# Designing a minibinder against RlpA

The target is the bacterial endolytic peptidoglycan transglycosylase RlpA, possibly just one domain of it: MPFEANAYDQVGRACWYGPRLHGRTTASGEIFNQNRLTAAHQSLPFGTRARVTNLDNGKSVQVKINDRGPHVGNCSIDISRAAARRLDMIKDGNARVRIQAAGR

The starting binder has 83 residues: DLDKEFDAILDILEESDDDKPSTIVKKLEARGSKLSLAIAAKAEAAAADAKDDDKAKINAFYDSYGYYYDYYEENGSDLLDLL

Backbone model:
């Protein structure tokens, strides 16, 4: 495994995008497609690839940051439906996660 | 295993974000599963209405992937009868 230094490494809570958000324009200008592996974050630069690990089951997924938010509630990242499926967190609606990125 | 097949197909789409739509079709056809072929065919049919918009054509693959995944979530392995 190649050595990587993570410039961002935080524990928080992930929520996933509701069903009505498919097709809207994200803050990056990209169209949100719930079947892509993408996420909203308040400060990580657009285009950042972040690894999100569900701390309850150890599953992880890499997402591209293409949106801003979440703006309300206690989630620190909103992930796409496809990402939430990989983390096995659809039914719960949220999960405690570790978010890791090199900071690009 | 349909769960793993959906994951593998999505990985192909995510790795191919900068590819032309015709390259994505070739990758899905090379994979050769009933599901990957069905997604490629549905995406090509949907993309026939997209003009010269490669972004819309690439999104058709994700929408087609999502169509079959939604069917799978609702119907389980009965998806194989659809394919």
């Amino acid at each position: 495994m190649p050595f990587e230094a993570n410039a961002y490494d935080q524990v928080g809570r992930a929520c996933w995008y509701g069903p009505r958000l498919h097709g809207r324009t994200t803050a990056s200008g990209e169209i949100f497609n719930q079947n892509r592996l993408t996420a909203a974050h308040q400060s990580l630069p657009f285009g950042t690839r972040a690894r999100v690990t569900n701390l309850d089951n150890g599953k992880s997924v890499q997402v591209k940051i293409n949106d801003r938010g979440p703006h309300v509630g206690n989630c620190s990242i909103d992930i796409s439906r496809a990402a939430a499926r990989r983390l096995d967190m659809i039914k719960d609606g949220n999960a405690r996660v570790r978010i890791q990125a090199a900071g690009r | 295993d349909l769960d793993k097949e959906f994951d593998a197909i999505l990985d192909i789409l995510e790795e191919s974000d900068d590819d032309k739509p015709s390259t994505i079709v070739k990758k899905l056809e090379a994979r050769g599963s009933k599901l990957s072929l069905a997604i490629a065919a549905k995406a090509e049919a949907a993309a026939a209405d997209a003009k010269d918009d490669d972004k819309a054509k690439i999104n058709a693959f994700y929408d087609s992937y999502g169509y079959y995944y939604d069917y799978y979530e609702e119907n389980g392995s009965d998806l194989l009868d659809l394919l």

The site on RlpA spans loops (His22, Asn33, Asn35, Arg36, Leu37), strands (Arg49, Gln62, Val63, Lys64) and helical residues (Arg81, Ala82, Arg85, Arg86). The binder meets it with its first and fourth helices and a loop. All structures here, and all judgments of whether binding rises, falls or holds, are computed rather than measured. Each mutation is made in the binder and compared with the baseline, the best design up to that point.

1. Does binding survive p.Leu10Lys intact? No, it is predicted to weaken sharply. The binder's Leu10 rests against the target's Leu37. Lysine trades that hydrophobic contact for a hydrogen bond to the Asn35 backbone and brings a positive charge close to Arg86, which probably repels it. The binder's Asp7 loses its backbone hydrogen bond to Arg86, and Asp11 its salt bridge there. New salt bridges from binder Asp17 to target Arg49 and Lys64 do not compensate.

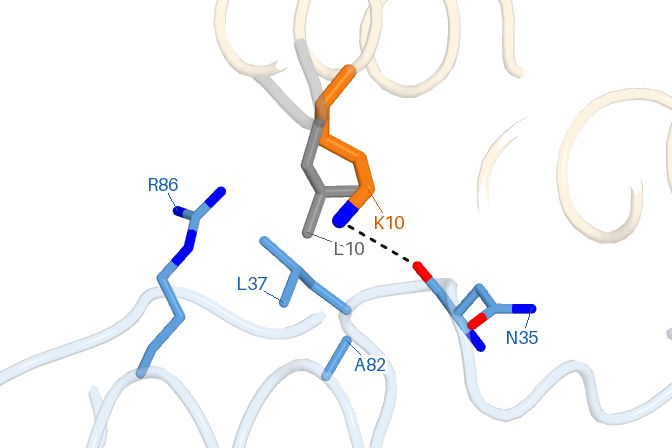
p.Leu10Lys near Asn35, Leu37, Ala82 and Arg86, with the old side chain gray, the new one orange and target residues blue. Throughout, dashed lines are the polar contacts of just the one model drawn; only those that persist from model to model count as bonds in the text.

2. Is p.Asp3Glu + p.Tyr69Ile predicted to improve on the baseline? Yes, and this pair becomes the new baseline. Position 3 has no lasting contact with the target before or after, while Ile69 leans on the target's Arg85 as the tyrosine did. The binder's Asn59 gains a hydrogen bond to target Asn33. These small shifts do not clearly explain the gain, and neither mutation can be credited alone.

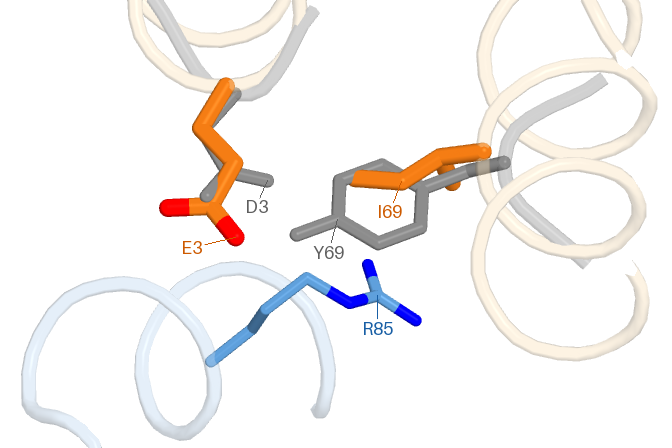
p.Asp3Glu + p.Tyr69Ile, with the target's Arg85.

3. What would you expect from p.Asp11Glu + p.Tyr65Ile? Expect much weaker binding, as the complex can no longer be modelled with confidence. In the baseline, Asp11 forms a salt bridge with the target's Arg86. Tyr65, in the fourth helix, lies against target Asn35. Glutamate keeps the charge but lengthens the reach, and isoleucine removes a flat ring. Either could be responsible.

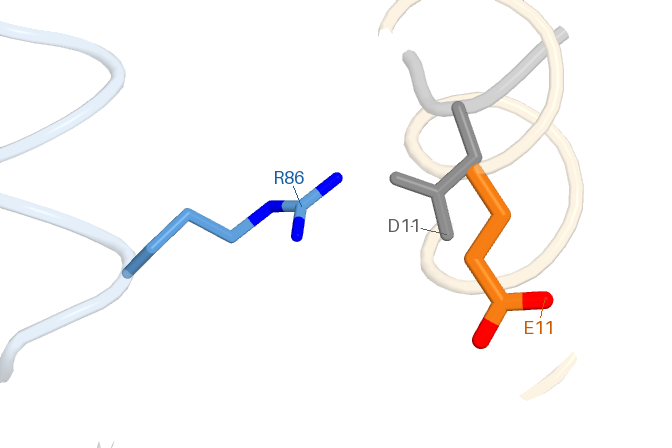
p.Asp11Glu beside the target's Arg86.

4. Does binding hold up under p.Glu14Lys? No, the prediction is far worse, with no reliable placement for the binder. Glu14, in the first helix, touches the target's Leu37 and hydrogen-bonds to its backbone. Lysine cannot accept a hydrogen bond as a carboxylate can, and its positive charge is probably unwelcome on a surface so rich in arginine.

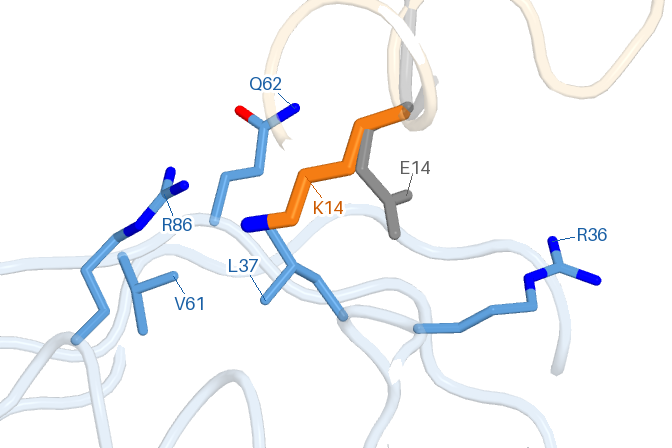
p.Glu14Lys laid onto the earlier design's pose, near the target's Arg36, Leu37, Val61, Gln62 and Arg86.

5. Would p.Tyr62Asp + p.Asp63Asn be a predicted improvement? No, a large step backward. The binder's Tyr62 lies against the target's Asn35 and Arg36 and makes a backbone hydrogen bond to Asn35. Aspartate exchanges all this for a salt bridge with Arg36. Next door, Asn63 drops the hydrogen bond that Asp63 made to target Asn33, and binder Asn59 lets go of Asn33 too. Both mutations loosen the hold on one loop, so the cost could come from either.

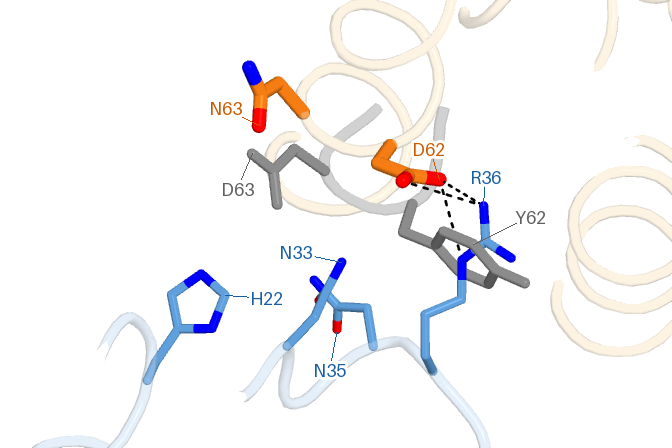
p.Tyr62Asp + p.Asp63Asn, facing the target's His22, Asn33, Asn35 and Arg36.

6. What should we expect if p.Leu10Asp + p.Ser64Ala is applied? Expect a steep fall in predicted binding. Asp10 still touches the target's Leu37 and adds a salt bridge with Arg86, but the binder's Asp7 loses its backbone hydrogen bond to that arginine. Position 64 makes no stable target contact in either form. Suspicion falls on placing a charge against hydrophobic Leu37, though the pair does not isolate it.

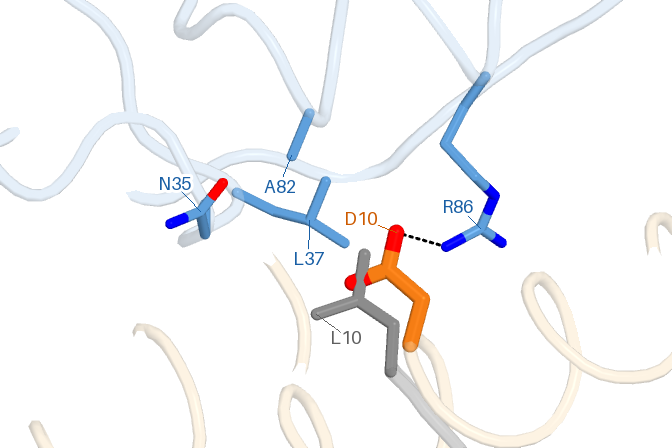
p.Leu10Asp among the target's Asn35, Leu37, Ala82 and Arg86.

7. Does binding come through p.Asp11Val + p.Glu14Val intact? No, it weakens greatly in the model. Val11 loses the salt bridge to the target's Arg86, and binder Asp7 again loses its backbone bond there. Val14 only grazes target Leu37 and lacks the glutamate's hydrogen bond. Valine is short and a modest helix former, so it plausibly offers too little at one or both positions.

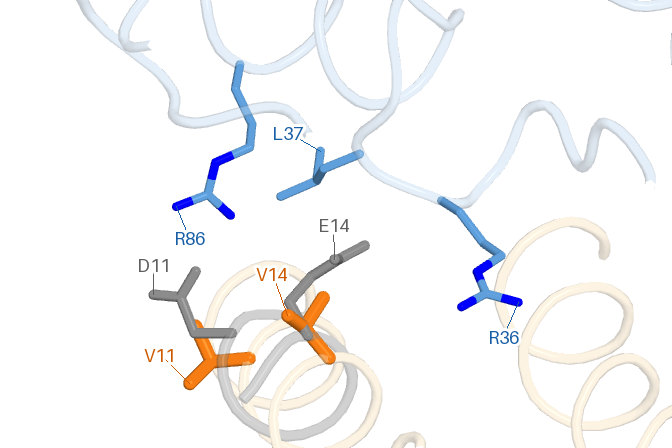
p.Asp11Val + p.Glu14Val, with the target's Arg36, Leu37 and Arg86.

8. Is p.Tyr62Asn predicted to beat the baseline? No, it falls far behind. Asparagine still touches the target's Arg36, but the tyrosine's packing and backbone hydrogen bond with Asn35 are gone. The binder's Glu14 picks up a salt bridge with Arg36, without rescuing the design. Since this is a single mutation, it suggests that a small polar group cannot stand in for the ring.

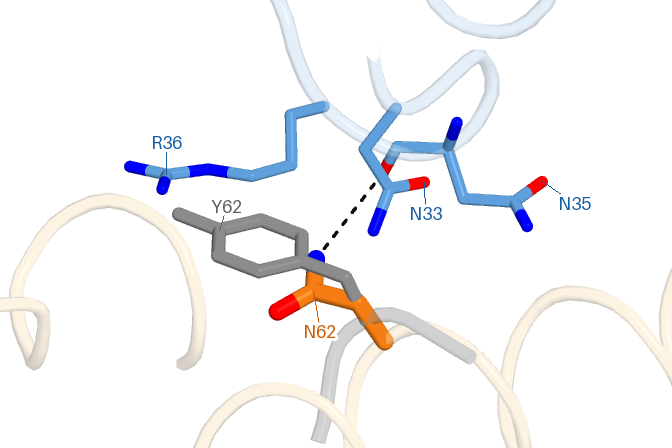
p.Tyr62Asn beside the target's Asn33, Asn35 and Arg36.

9. What would you expect of p.Asp7Tyr + p.Glu73Arg? Expect much weaker binding, with no trustworthy model of the complex. The baseline's Asp7 pairs with the target's Arg86, while Glu73, in the fourth helix, forms salt bridges with Arg81 and Arg85. The mutant neutralizes one acid and reverses the other's charge. Lost attraction and added repulsion are both plausible causes.

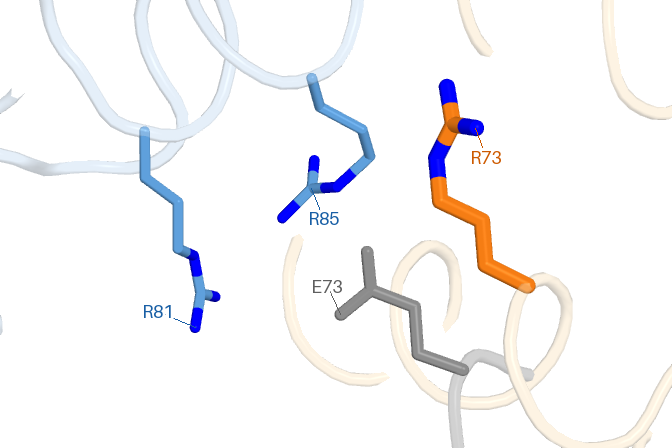
p.Glu73Arg facing the target's Arg81 and Arg85.

10. Does binding survive p.Glu14Trp? Yes, it is predicted to improve, and the mutant takes over as the baseline. Tryptophan gives up the hydrogen bond to the target's Leu37 backbone but keeps touching Leu37, and it spreads across Arg49, Gln62, Val63 and Lys64 on the strands. A broad ring can cover both hydrophobic groups and the carbon stems of long polar side chains. That extra coverage probably outweighs the lost bond, and neither lysine nor valine offers such a surface.

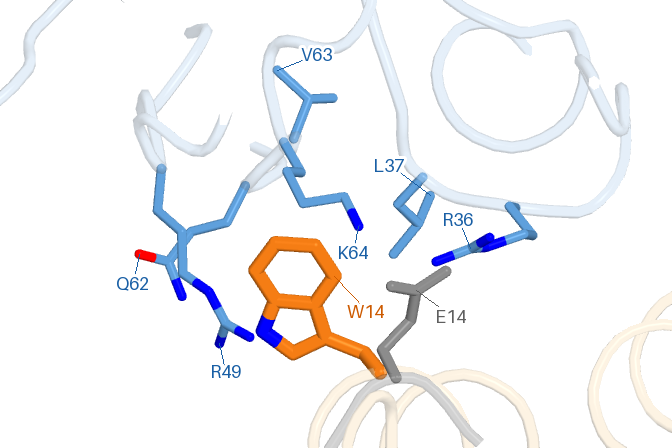
p.Glu14Trp among the target's Arg36, Leu37, Arg49, Gln62, Val63 and Lys64.

11. Does p.Asp70Asn count as a predicted improvement? No, it is roughly equal, and the baseline stays. Asp70 forms salt bridges with the target's Arg81 and Arg85, whereas asparagine only brushes Arg81. Losing them costs surprisingly little, perhaps because the binder's Glu73 engages the same arginines.

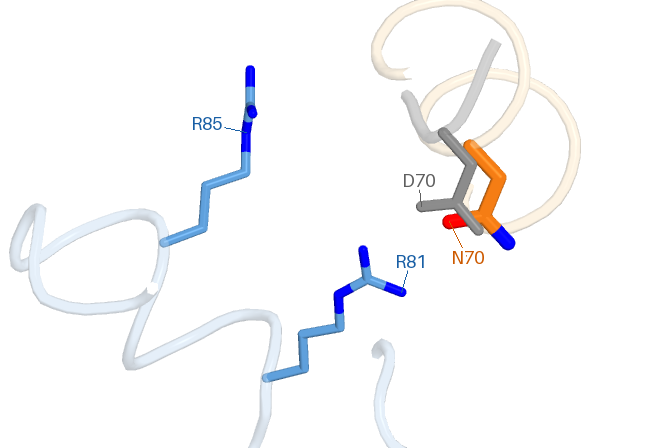
p.Asp70Asn near the target's Arg81 and Arg85.

12. What might p.Leu10Glu + p.Tyr62Trp do? Expect far weaker binding, going by the model. Glu10 keeps the leucine's contacts with the target's Leu37 and Arg86 and adds a salt bridge to Arg86. Trp62 covers Asn35 and Arg36 and reaches Leu37, but lacks the backbone hydrogen bond to Asn35. Binder Asp7 loses its backbone bond to Arg86, and Glu73 its bridge to Arg81, although Asp18 gains one to Arg49. The new contacts apparently do not repay the losses, and the blame cannot be divided.

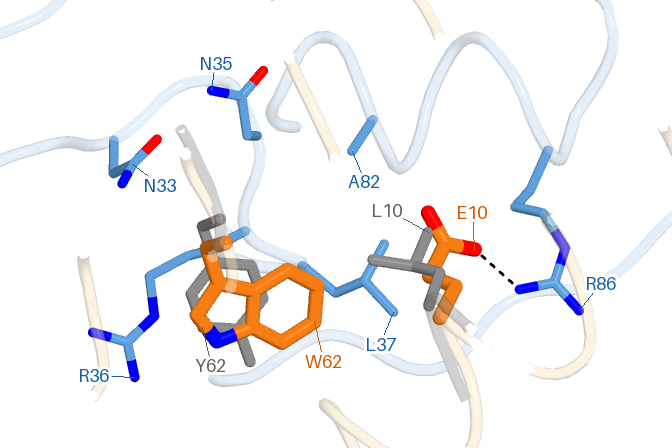
p.Leu10Glu + p.Tyr62Trp, with the target's Asn33, Asn35, Arg36, Leu37, Ala82 and Arg86.

13. Does binding withstand p.Tyr62Asp on its own? No, it is computed to drop steeply. Aspartate touches the target's Arg36 and forms a salt bridge with it, but abandons Asn35. This mutation is therefore costly even with Asp63 in place. Every replacement modelled against this loop has lost the backbone hydrogen bond to Asn35, suggesting that tyrosine seats the helix particularly well.

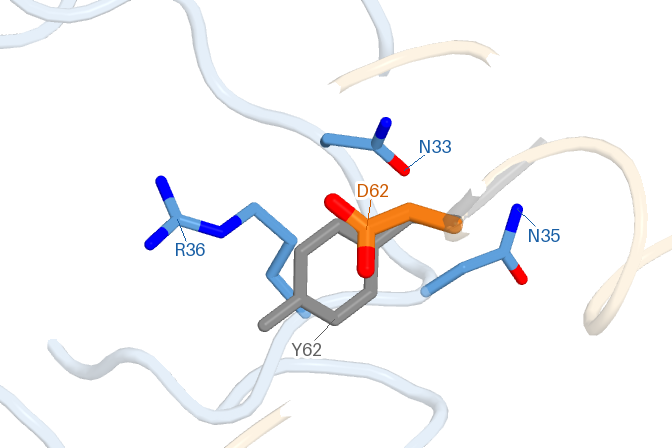
p.Tyr62Asp next to the target's Asn33, Asn35 and Arg36.

14. Would p.Tyr62Asp + p.Glu73Lys be an advance on the baseline? No, it is a large predicted setback, and the binder's position becomes uncertain. Besides removing the tyrosine from the target's Asn35 and Arg36, the mutant puts a positive charge where Glu73 paired with Arg81 and Arg85. Asp62 alone still gave a defined interface, so the charge reversal probably adds to the damage.

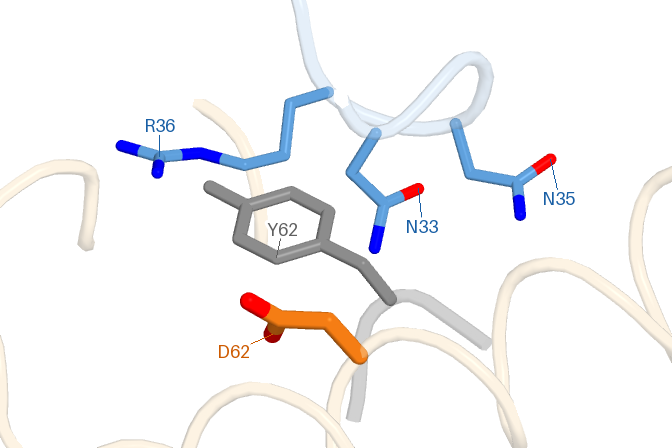
p.Tyr62Asp laid onto the earlier design's pose, beside the target's Asn33, Asn35 and Arg36.

15. What would you expect if p.Asp17Pro were introduced? Expect weaker binding, in the model at least. From its loop, the binder's Asp17 forms salt bridges with the target's Arg36 and Lys64. Proline loses both and makes only a glancing contact with Arg49. The missing charge is a likely cause, though proline may also constrain the loop.

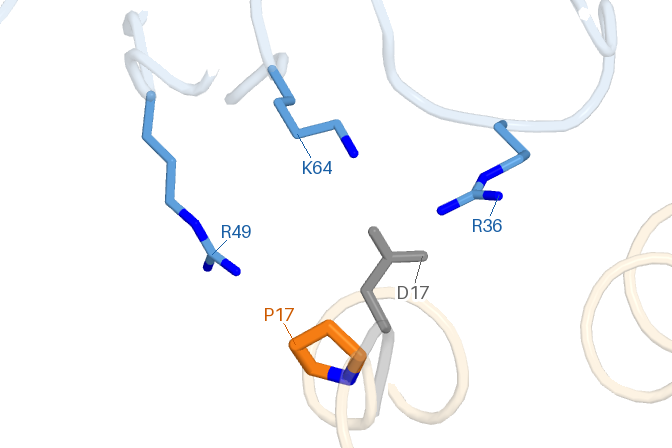
p.Asp17Pro near the target's Arg36, Arg49 and Lys64.

16. Does binding stay intact with p.Leu10Met + p.Asp17Asn? No, it is predicted to weaken. Met10 remains against the target's Leu37 but no longer touches Arg86. Binder Asp7 loses its backbone bond to Arg86, as it has with every replacement of Leu10. Asn17 hydrogen-bonds to target Arg36, in place of the salt bridges to Arg36 and Lys64. Both changes are chemically mild, and either may contribute.

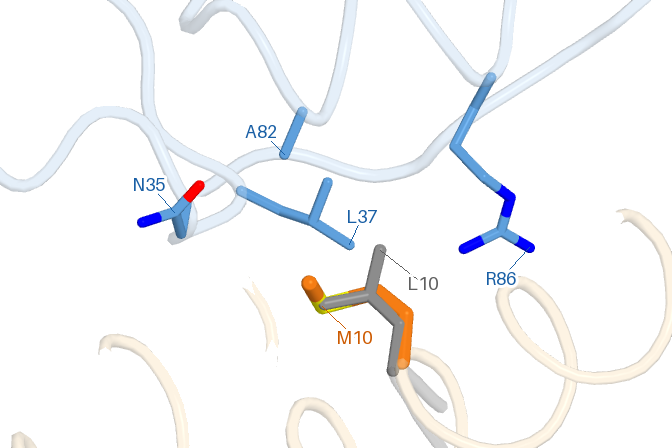
p.Leu10Met among the target's Asn35, Leu37, Ala82 and Arg86.

17. Is p.Asp7Glu predicted to improve on the baseline? No, the two are about level, so the baseline stays. The longer acid loses its salt bridge with the target's Arg86 but keeps the backbone hydrogen bond. That bond may matter more here than the charge pairing.

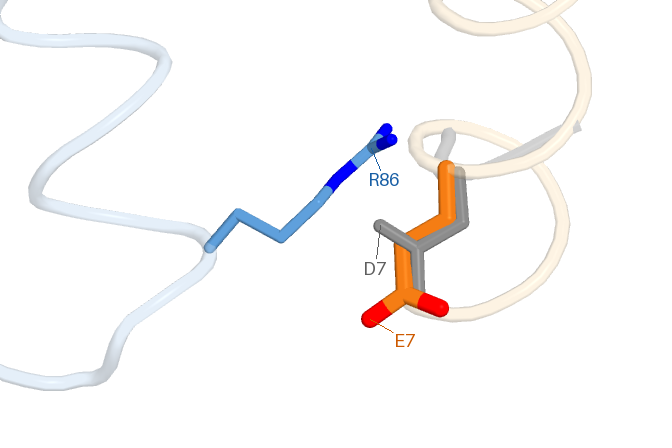
p.Asp7Glu beside the target's Arg86.

The best design overall carries p.Asp3Glu + p.Glu14Trp + p.Tyr69Ile. It is predicted to bind better than the starting design, with a confidently modelled interface: DLEKEFDAILDILWESDDDKPSTIVKKLEARGSKLSLAIAAKAEAAAADAKDDDKAKINAFYDSYGYYIDYYEENGSDLLDLL

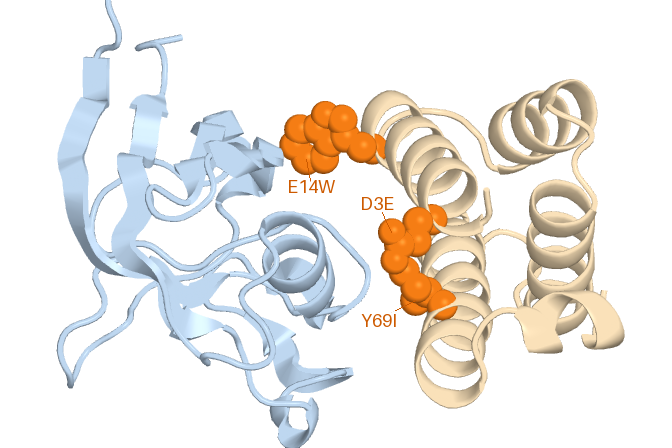
The final complex, with the target pale blue, the binder pale orange and side chains that differ from the start as orange spheres.

So what does RlpA want from a binder? The predictions favor close-fitting hydrophobic and aromatic side chains surrounded by acids. On the binder, that means leucine at 10 against target Leu37, tryptophan at 14 reaching onto the strands, and tyrosine at 62 over Asn35 and Arg36. Isoleucine suits position 69 against Arg85, though it was only tested alongside Glu3.

Among the binder's acids, the predictions favor keeping Asp17 toward Arg36 and Lys64. Asp11 toward Arg86, Asp63 toward Asn33, and Glu73 toward Arg81 and Arg85 also look worth keeping, although each was changed only in pairs. Position 70 tolerates asparagine, and position 7 tolerates glutamate, which preserves the backbone bond to Arg86.

The models argue against positive charges at 10, 14 and probably 73, and against small polar residues at 62. They also warn against adding an acid just because an arginine is near: every mutant that put one at 10 or 62 gained a salt bridge wherever an interface could be modelled, and was still predicted to bind far worse.